Fitting an antibody to a nucleotidyltransferase domain protein

How can one binder cover both oily and charged groups? This site on a nucleotidyltransferase domain protein from Lentisphaerae bacterium ADurb.BinA184 mixes nonpolar side chains with acidic ones, beside a loop bearing lysine, tryptophan and histidine. Burying nonpolar surface is favorable, but burying a charge without a partner is costly.

The target sequence: MSQMLNERDIQEIVRRIVEVADPERIILFGSYANGTATEDSDVDLLVVTEALVGPREETVRVRRALDPFRVGFDLILCSTEDFEVRRQAKWHIVYEADKTGRLLYDRRGIQPTGAQRVA

The starting antibody Fv: VH: QVQLQQSGPGLVKPSQTLSLTCAISGDSINSRFSGWNWIRQSPSRGLEWLGRINIHNPGGNDYALSVKSRITINPDTSKNQFSLQLNSVTPEDTAVYYCARLESSIDVLVEIWGQGTLVTVSS VL: DIQMTQSPSSLSASVGDRVTITCRASQTDELFLAWYQQKPGKAPKLLIYAGSTLSSGVPSRFSGSGSGTDFTLTISSLQPEDFATYYCQQMLELWTFGQGTKVEIK

Folding the sequences together gives this model.
Amino acid sequence: MSQMLNERDIQEIVRRIVEVADPERIILFGSYANGTATEDSDVDLLVVTEALVGPREETVRVRRALDPFRVGFDLILCSTEDFEVRRQAKWHIVYEADKTGRLLYDRRGIQPTGAQRVA
Amino acid sequence: QVQLQQSGPGLVKPSQTLSLTCAISGDSINSRFSGWNWIRQSPSRGLEWLGRINIHNPGGNDYALSVKSRITINPDTSKNQFSLQLNSVTPEDTAVYYCARLESSIDVLVEIWGQGTLVTVSS
Amino acid sequence: DIQMTQSPSSLSASVGDRVTITCRASQTDELFLAWYQQKPGKAPKLLIYAGSTLSSGVPSRFSGSGSGTDFTLTISSLQPEDFATYYCQQMLELWTFGQGTKVEIK
């Protein structure tokens, strides 16, 4: 059963991801970022980590941390190095996330546009 | 399982428009991780990428320079299909045409191809 | 626009031989380099993506390697079913294929 997330839910999602993955940044993209989300929309998230050891295992850990939310997640994890390369290819999903997404979290403490800081 | 089914005429006269359709099953044309491509193959030029579209990333849409002035790729979301139109064809456009799906989440793959359609451009 | 130059254009080898096919790119493309196998009358089949990662179900006798602008597909022990044409492809900007290498088994 699908439902729409609000900003409080988004803040909690960020907190949970930070706790389990210690990412460099989290970017929300797709319909939730551009304001076209419906009850059936997936939440598209890009999680960038400086060192990504065991990306499949890390993805499972993050996905489990998000289980309480009864929505679909399209979760993408990549290293900082991969992010810097893939953001240059305009056909790649990372390019889309980088150019059209909403920054939810930055480890350096930079204020995300349209999102609450976690910390 | 994702499958691509092509349809369209196999014979086109010079100066006319080549039109093909690719029907998608097992995936949605609206899939965020999927790009939709046309590729052709001839004995003289081998495999030749023609263009790609992704509905969720239109900034990534592009066409090969050799056909850019003559090509259009259109989605039809209501039918879960996408099409190829190539204007002003000549015998040099004779080829087997394939549609193909790009998987673009993290690993970049073009592993799902249509069955191929031989299009002959001849009087 | 990245040009892909593939060599050799054809080769003949015996079952069990080690076969090496090379592909030179006009620019580095390690993350966006793929190899395909194509048999007559069939669409290309993805063998290797991201330069060296085997696609699902591809036998381990296939491997991809390379650095800079030079990339290699290796078949460690050629089998009868490996008779086919092989293509490299880059996907950094406008996508391009190598011209193909036909492998014939003696």

Numbering runs sequentially along each chain, not by an antibody scheme. Every structure and binding verdict here comes from computation, not experiment. Each mutant is built on and compared with the baseline, the best design so far.

Is heavy-chain Phe33→Tyr, in CDR-H1, beneficial, detrimental or neutral? Beneficial, by prediction, and it becomes the baseline. Phenylalanine lies against target Ile76 and Ile93. Tyrosine keeps both contacts and adds packing and a hydrogen bond with target Asp74, so a ring tipped with a hydroxyl seems to suit this border between oily and acidic surface.

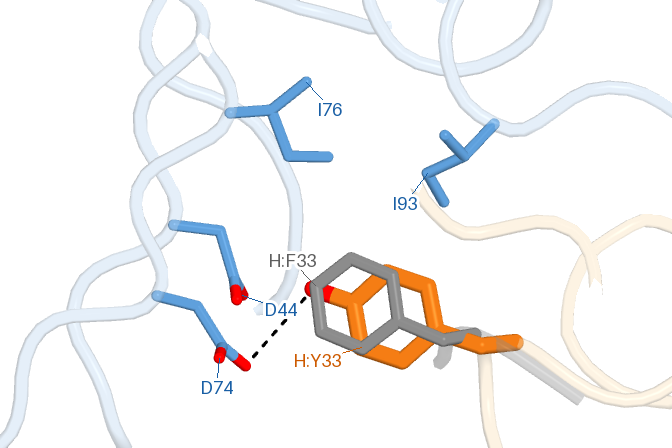
Heavy-chain Phe33→Tyr, old side chain gray and new orange, with target Asp44, Asp74, Ile76 and Ile93 in blue. Each close-up shows one of several predicted models, with close polar atoms joined by dashes; the discussion ignores those that don't recur across predictions.

How would light-chain Leu92→Met, in CDR-L3, change engagement with the target? It weakens predicted engagement. Both residues hydrogen-bond through their backbone to target Trp91, and heavy-chain Ser104 even gains contact with target His92. The contacts do not explain the decline.

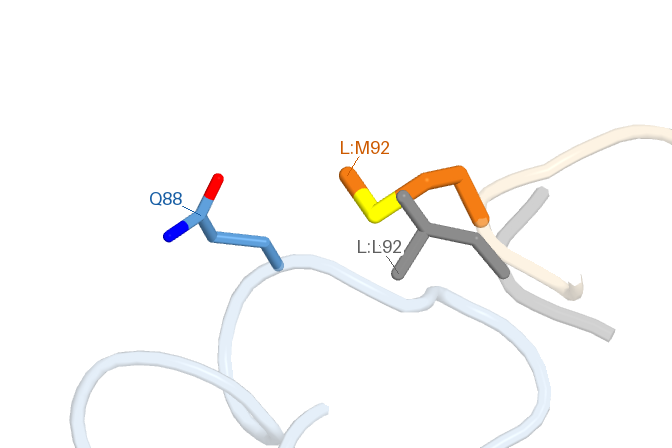
Light-chain Leu92→Met, with target Gln88.

Is heavy-chain Arg52→Ala, in CDR-H2, a gain-of-affinity mutation? No, it reduces predicted affinity. Arginine rests against target Trp91, whereas the alanine mutant cannot be placed reliably on the target. A long, cationic side chain suits an aromatic ring, and a methyl group probably cannot reach it.

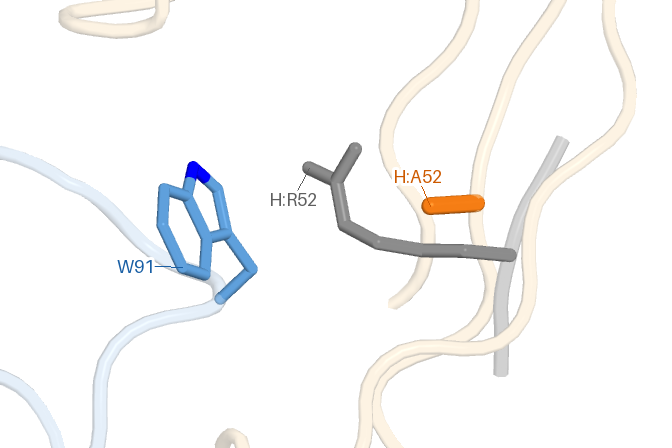
Heavy-chain Arg52→Ala, with target Trp91.

Which label fits heavy-chain Gly59→Pro, in CDR-H2? Detrimental, as modelled. Glycine only grazes target Lys90, yet with proline the binding arrangement becomes uncertain. The loop may need a backbone shape that proline's ring forbids.

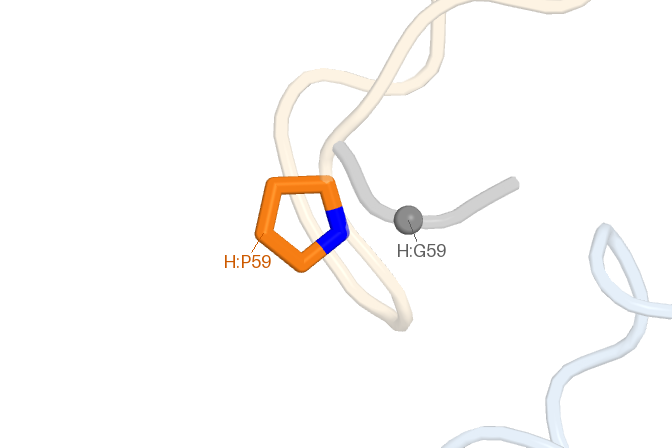
Heavy-chain Gly59→Pro laid onto the baseline's pose, with no target residue near enough to draw.

What does heavy-chain Ile106→Thr + light-chain Leu31→Ile do to engagement? It leaves predicted engagement about unchanged, and the baseline stands. In CDR-H3, threonine keeps the backbone hydrogen bond to target Arg86 but gives up isoleucine's packing on target Ile76. In CDR-L1, the new isoleucine settles against target Val85, which leucine only brushes. A loss and a gain may cancel.

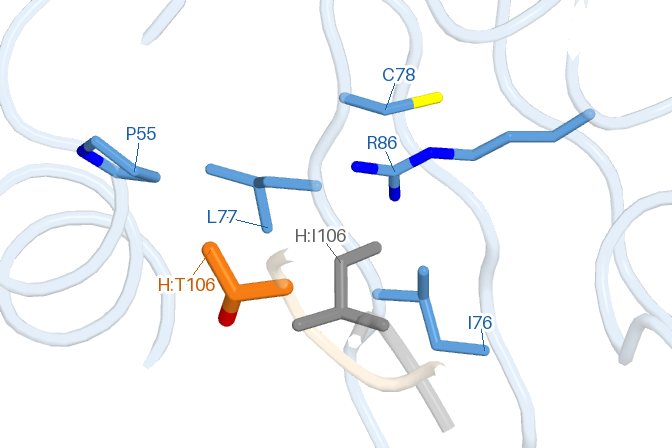
Heavy-chain Ile106→Thr, with target Pro55, Ile76, Leu77, Cys78 and Arg86.

Does light-chain Leu31→Ala + Met91→Leu raise affinity? Yes, predicted affinity improves greatly, and both mutations enter the baseline. Ala31 skims target Val85 and Arg86. In CDR-L3, Leu91 keeps the backbone hydrogen bond to target Trp91 but loses methionine's packing on it, and light-chain Glu93 loses its salt bridge to target Lys90. These losses do not explain the gain. More compact side chains may let the loops seat better, but neither mutation can be credited alone.

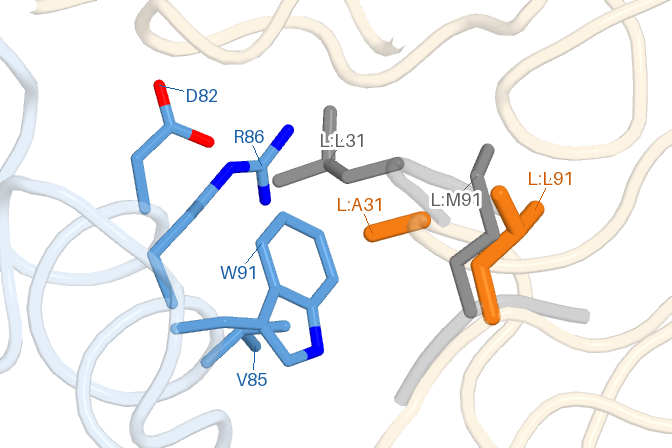
Light-chain Leu31→Ala + Met91→Leu, with target Asp82, Val85, Arg86 and Trp91.

How should heavy-chain Ile106→Pro + light-chain Asp29→Leu be labelled? Strongly detrimental, by prediction. In this baseline, Ile106 lies against target Ile76, Cys78, Asp82 and Arg86; proline retains only the Ile76 packing and the backbone bond to Arg86. In CDR-L1, Asp29 touches target Val85, while leucine finds no lasting contact. Either loss could be responsible.

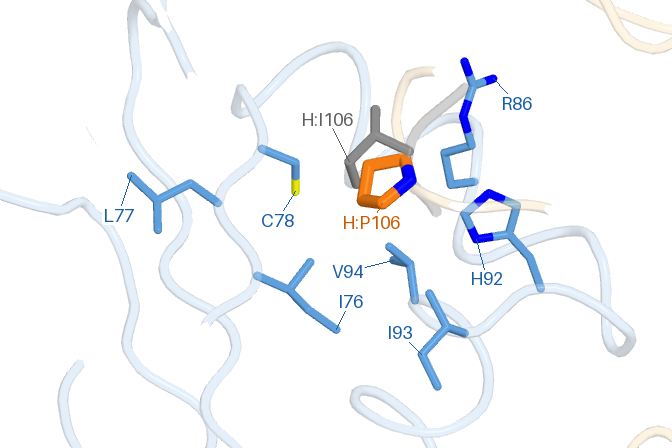
Heavy-chain Ile106→Pro, with target Ile76, Cys78, Arg86 and their neighbors.

How would heavy-chain Arg32→Leu + light-chain Leu92→His alter engagement? It sharply weakens predicted engagement, leaving no trustworthy pose. In CDR-H1, Arg32 forms salt bridges with target Asp44, Asp74 and Glu96, which leucine cannot do. Light-chain Leu92 rests on target Gln88, and histidine changes both shape and polarity there. The lost charge is a plausible cause, though it is not tested separately.

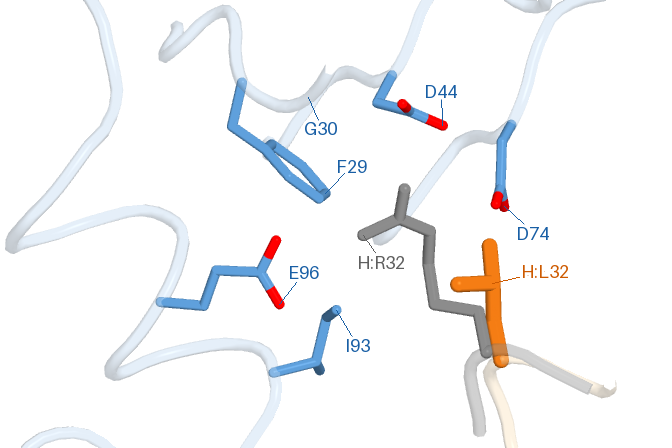
Heavy-chain Arg32→Leu laid onto the baseline's pose, with target Asp44, Asp74, Glu96 and their neighbors.

Is light-chain Ala31→Ile a gain-of-affinity mutation? No, computed affinity falls steeply. Alanine's faint contacts with target Val85 and Arg86 vanish, and light-chain Asp29 and Phe32 lose their packing on target Val85 and Ala89, respectively. New contacts from light-chain Glu30 to target Gln88 and light-chain Glu93 to target Lys90 do not compensate. Added bulk seems to shift CDR-L1, hinting that alanine contributed to the earlier paired gain.

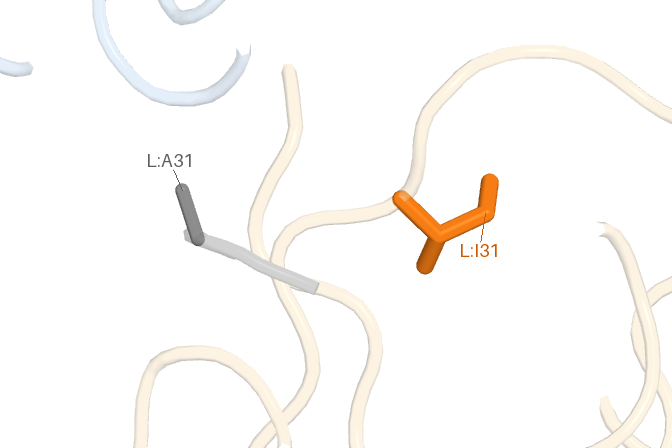
Light-chain Ala31→Ile, the old binder laid onto the new pose, with no target residue near enough to draw.

Is heavy-chain Ser105→Leu, in CDR-H3, beneficial, detrimental or neutral? Detrimental, in the model. Serine's backbone hydrogen-bonds to target His92, which leucine merely brushes. Heavy-chain Val108 and light-chain Leu92 also lose their contacts with target Trp91, suggesting that the larger side chain disturbs the surrounding fit.

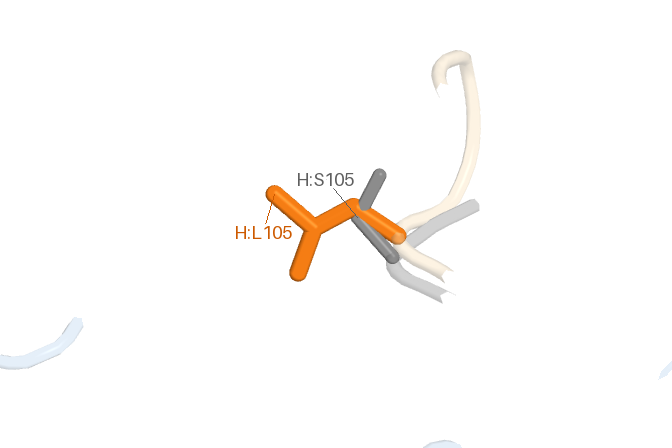
Heavy-chain Ser105→Leu, with no target residue near enough to draw.

How does engagement respond to heavy-chain Ser105→Pro + light-chain Phe32→Ile? It is predicted to weaken greatly, and no dependable pose emerges. Proline lacks the backbone NH that serine may use to bond with target His92. In CDR-L1, Phe32 spreads over target Val85, Ala89 and Trp91, a span isoleucine is unlikely to cover. The blame cannot be divided.

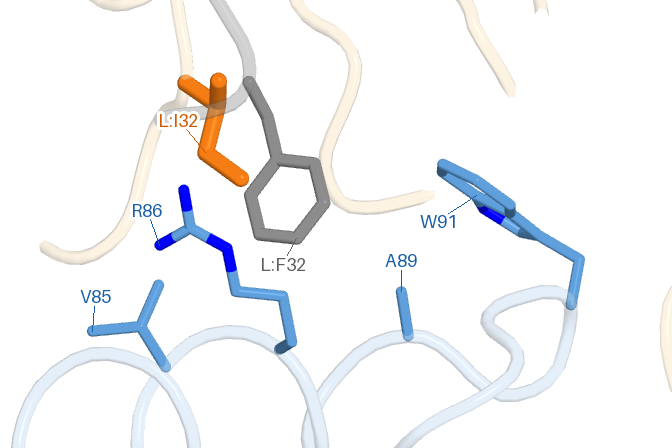
Light-chain Phe32→Ile laid onto the baseline's pose, with target Val85, Arg86, Ala89 and Trp91.

Does heavy-chain Ser105→Tyr + light-chain Leu92→Ile improve affinity? No, expected affinity drops a long way. Tyrosine keeps the backbone bond to target His92, adds a hydrogen bond to the backbone of target Leu75 and packs against target Ile76. But light-chain Ile92 loses leucine's packing on target Gln88 and its backbone bond to target Trp91. That loss, or strain from the bulky tyrosine, may outweigh the new contacts.

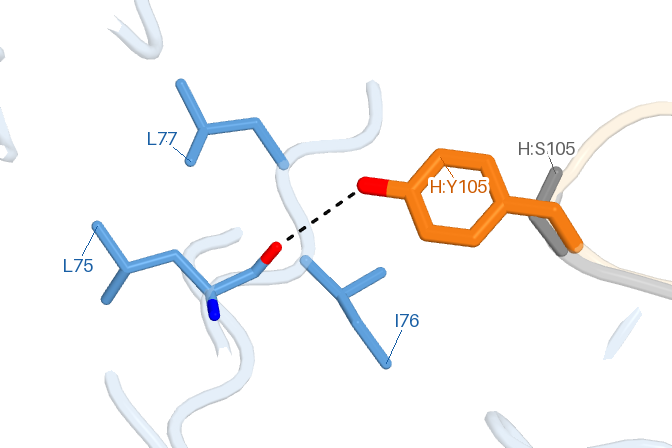
Heavy-chain Ser105→Tyr, with target Leu75, Ile76 and Leu77.

Which label suits heavy-chain Val108→Asn, in CDR-H3? Detrimental, by computation. Asparagine still touches target Trp91 and adds a hydrogen bond to target His92, while heavy-chain Arg32 loses its salt bridge to target Asp74. Burying a polar amide beside the tryptophan may cost more than the new bond repays.

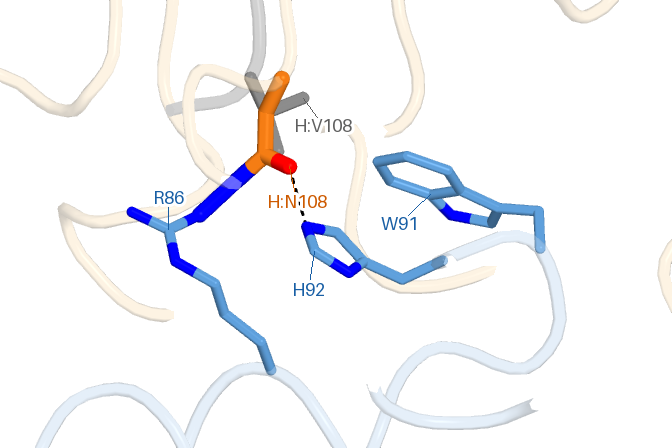
Heavy-chain Val108→Asn, with target Arg86, Trp91 and His92.

What would heavy-chain Gly60→Trp + Leu102→Met do to engagement? It greatly weakens modelled engagement. In CDR-H2, Gly60 just grazes target Lys90 and Trp91; tryptophan packs against target Trp91, His92 and Ile93 and bonds to the Trp91 backbone. In CDR-H3, Met102 touches target Trp91 as leucine does. However, heavy-chain Arg32 and Tyr33 lose their bonds to target Asp74, and heavy-chain Asn57 trades the backbone of target Lys90 for target Glu96. The big ring may displace its neighbors, though methionine could share the blame.

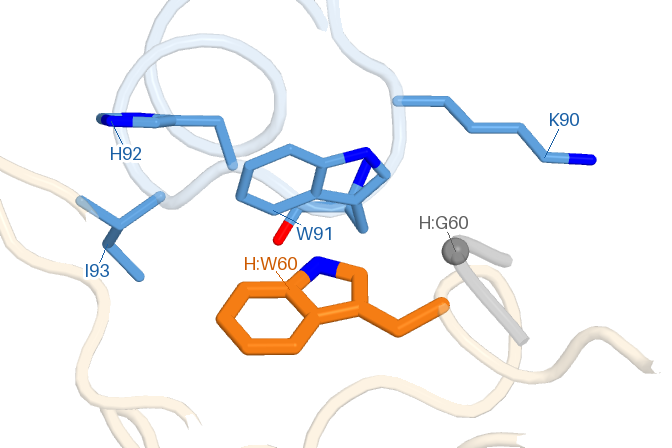
Heavy-chain Gly60→Trp, with target Lys90, Trp91, His92 and Ile93.

Is heavy-chain Ile106→Ala a gain-of-affinity mutation? No, it markedly reduces predicted affinity. The backbone bond to target Arg86 survives, but the packing on target Ile76, Cys78, Asp82 and Arg86 goes, as does the bond from heavy-chain Ser105 to target His92. The side chain apparently fills space that matters. Threonine, tolerated in an earlier pair, at least keeps isoleucine's branched shape.

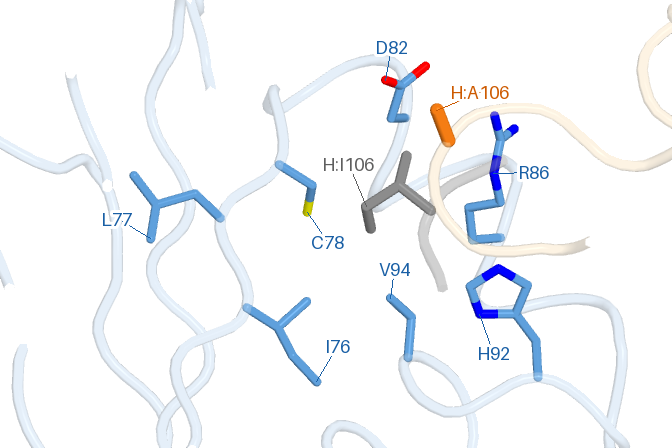
Heavy-chain Ile106→Ala, with target Ile76, Cys78, Asp82, Arg86 and their neighbors.

How should heavy-chain Gly35→Val + light-chain Trp95→Phe be labelled? Strongly beneficial, by prediction, and the pair joins the baseline. In CDR-H1, valine just reaches target Trp91, where glycine has no stable contact. In CDR-L3, phenylalanine packs against that same ring, which the bulkier tryptophan only skims. Heavy-chain Tyr33 moves its hydrogen bond from target Asp74 to Asp44 and gains target Phe29, while heavy-chain Arg32 loses target Asp74 and gains Gly30. Together the mutations may shape a snugger pocket, though their shares are unknown.

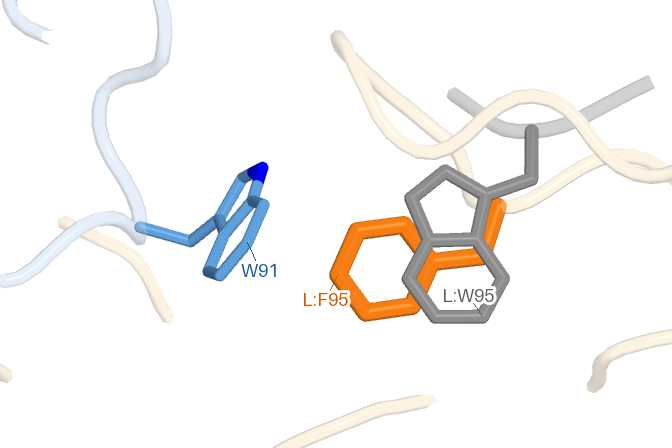
Light-chain Trp95→Phe, with target Trp91.

How would light-chain Leu91→Phe + Phe95→Leu change engagement? It weakens predicted engagement substantially, so the baseline stays. Light-chain Phe91 keeps the backbone bond to target Trp91 and adds packing on it, but Leu95 no longer holds that ring. Heavy-chain Ser104 also exchanges its bond to target Ile93 for one to His92. The two positions do not seem interchangeable as homes for an aromatic ring.

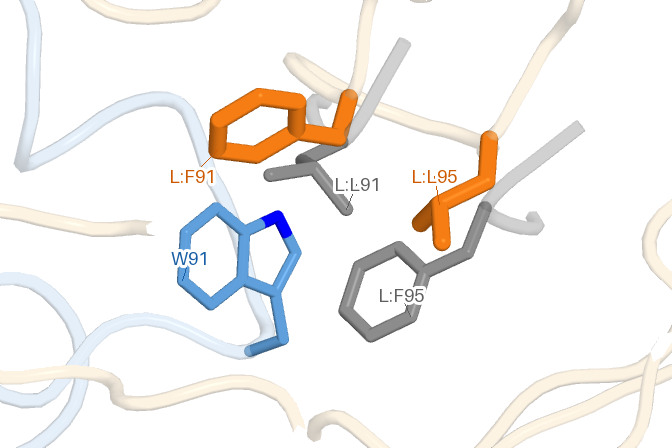
Light-chain Leu91→Phe + Phe95→Leu, with target Trp91.

The best design overall carries heavy-chain Phe33→Tyr + Gly35→Val and light-chain Leu31→Ala + Met91→Leu + Trp95→Phe. It is predicted to bind far better than the start, with a confidently modelled interface.

Its sequence: VH: QVQLQQSGPGLVKPSQTLSLTCAISGDSINSRYSVWNWIRQSPSRGLEWLGRINIHNPGGNDYALSVKSRITINPDTSKNQFSLQLNSVTPEDTAVYYCARLESSIDVLVEIWGQGTLVTVSS VL: DIQMTQSPSSLSASVGDRVTITCRASQTDEAFLAWYQQKPGKAPKLLIYAGSTLSSGVPSRFSGSGSGTDFTLTISSLQPEDFATYYCQQLLELFTFGQGTKVEIK

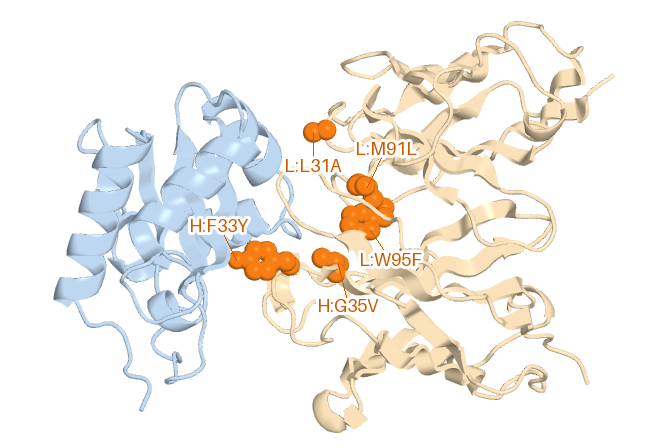
The final complex, target pale blue and binder pale orange, with side chains that differ from the start as orange spheres.

What, then, does this target want? The predictions favor a close-fitting enclosure for target Trp91, built from heavy-chain Arg52, nonpolar heavy-chain Leu102 and Val108, and aromatic light-chain Phe32 and Phe95, with backbone hydrogen bonds from light-chain Leu91 and Leu92. At the acidic patch around target Asp44 and Glu96, they favor the positive charge of heavy-chain Arg32, alongside the ring and hydroxyl of Tyr33. Heavy-chain position 106 does best with a branched side chain, isoleucine covering target Ile76 and Cys78. Some of these preferences rest only on paired mutations or modelled contacts.

The predictions also favor keeping light-chain position 31 and heavy-chain positions 60 and 105 small. They argue against proline at heavy-chain 59, alanine at heavy-chain 52 or 106, a polar amide at heavy-chain 108, and replacing light-chain Leu92. Above all, they disfavor new contacts that come at the expense of the neighbors' fit.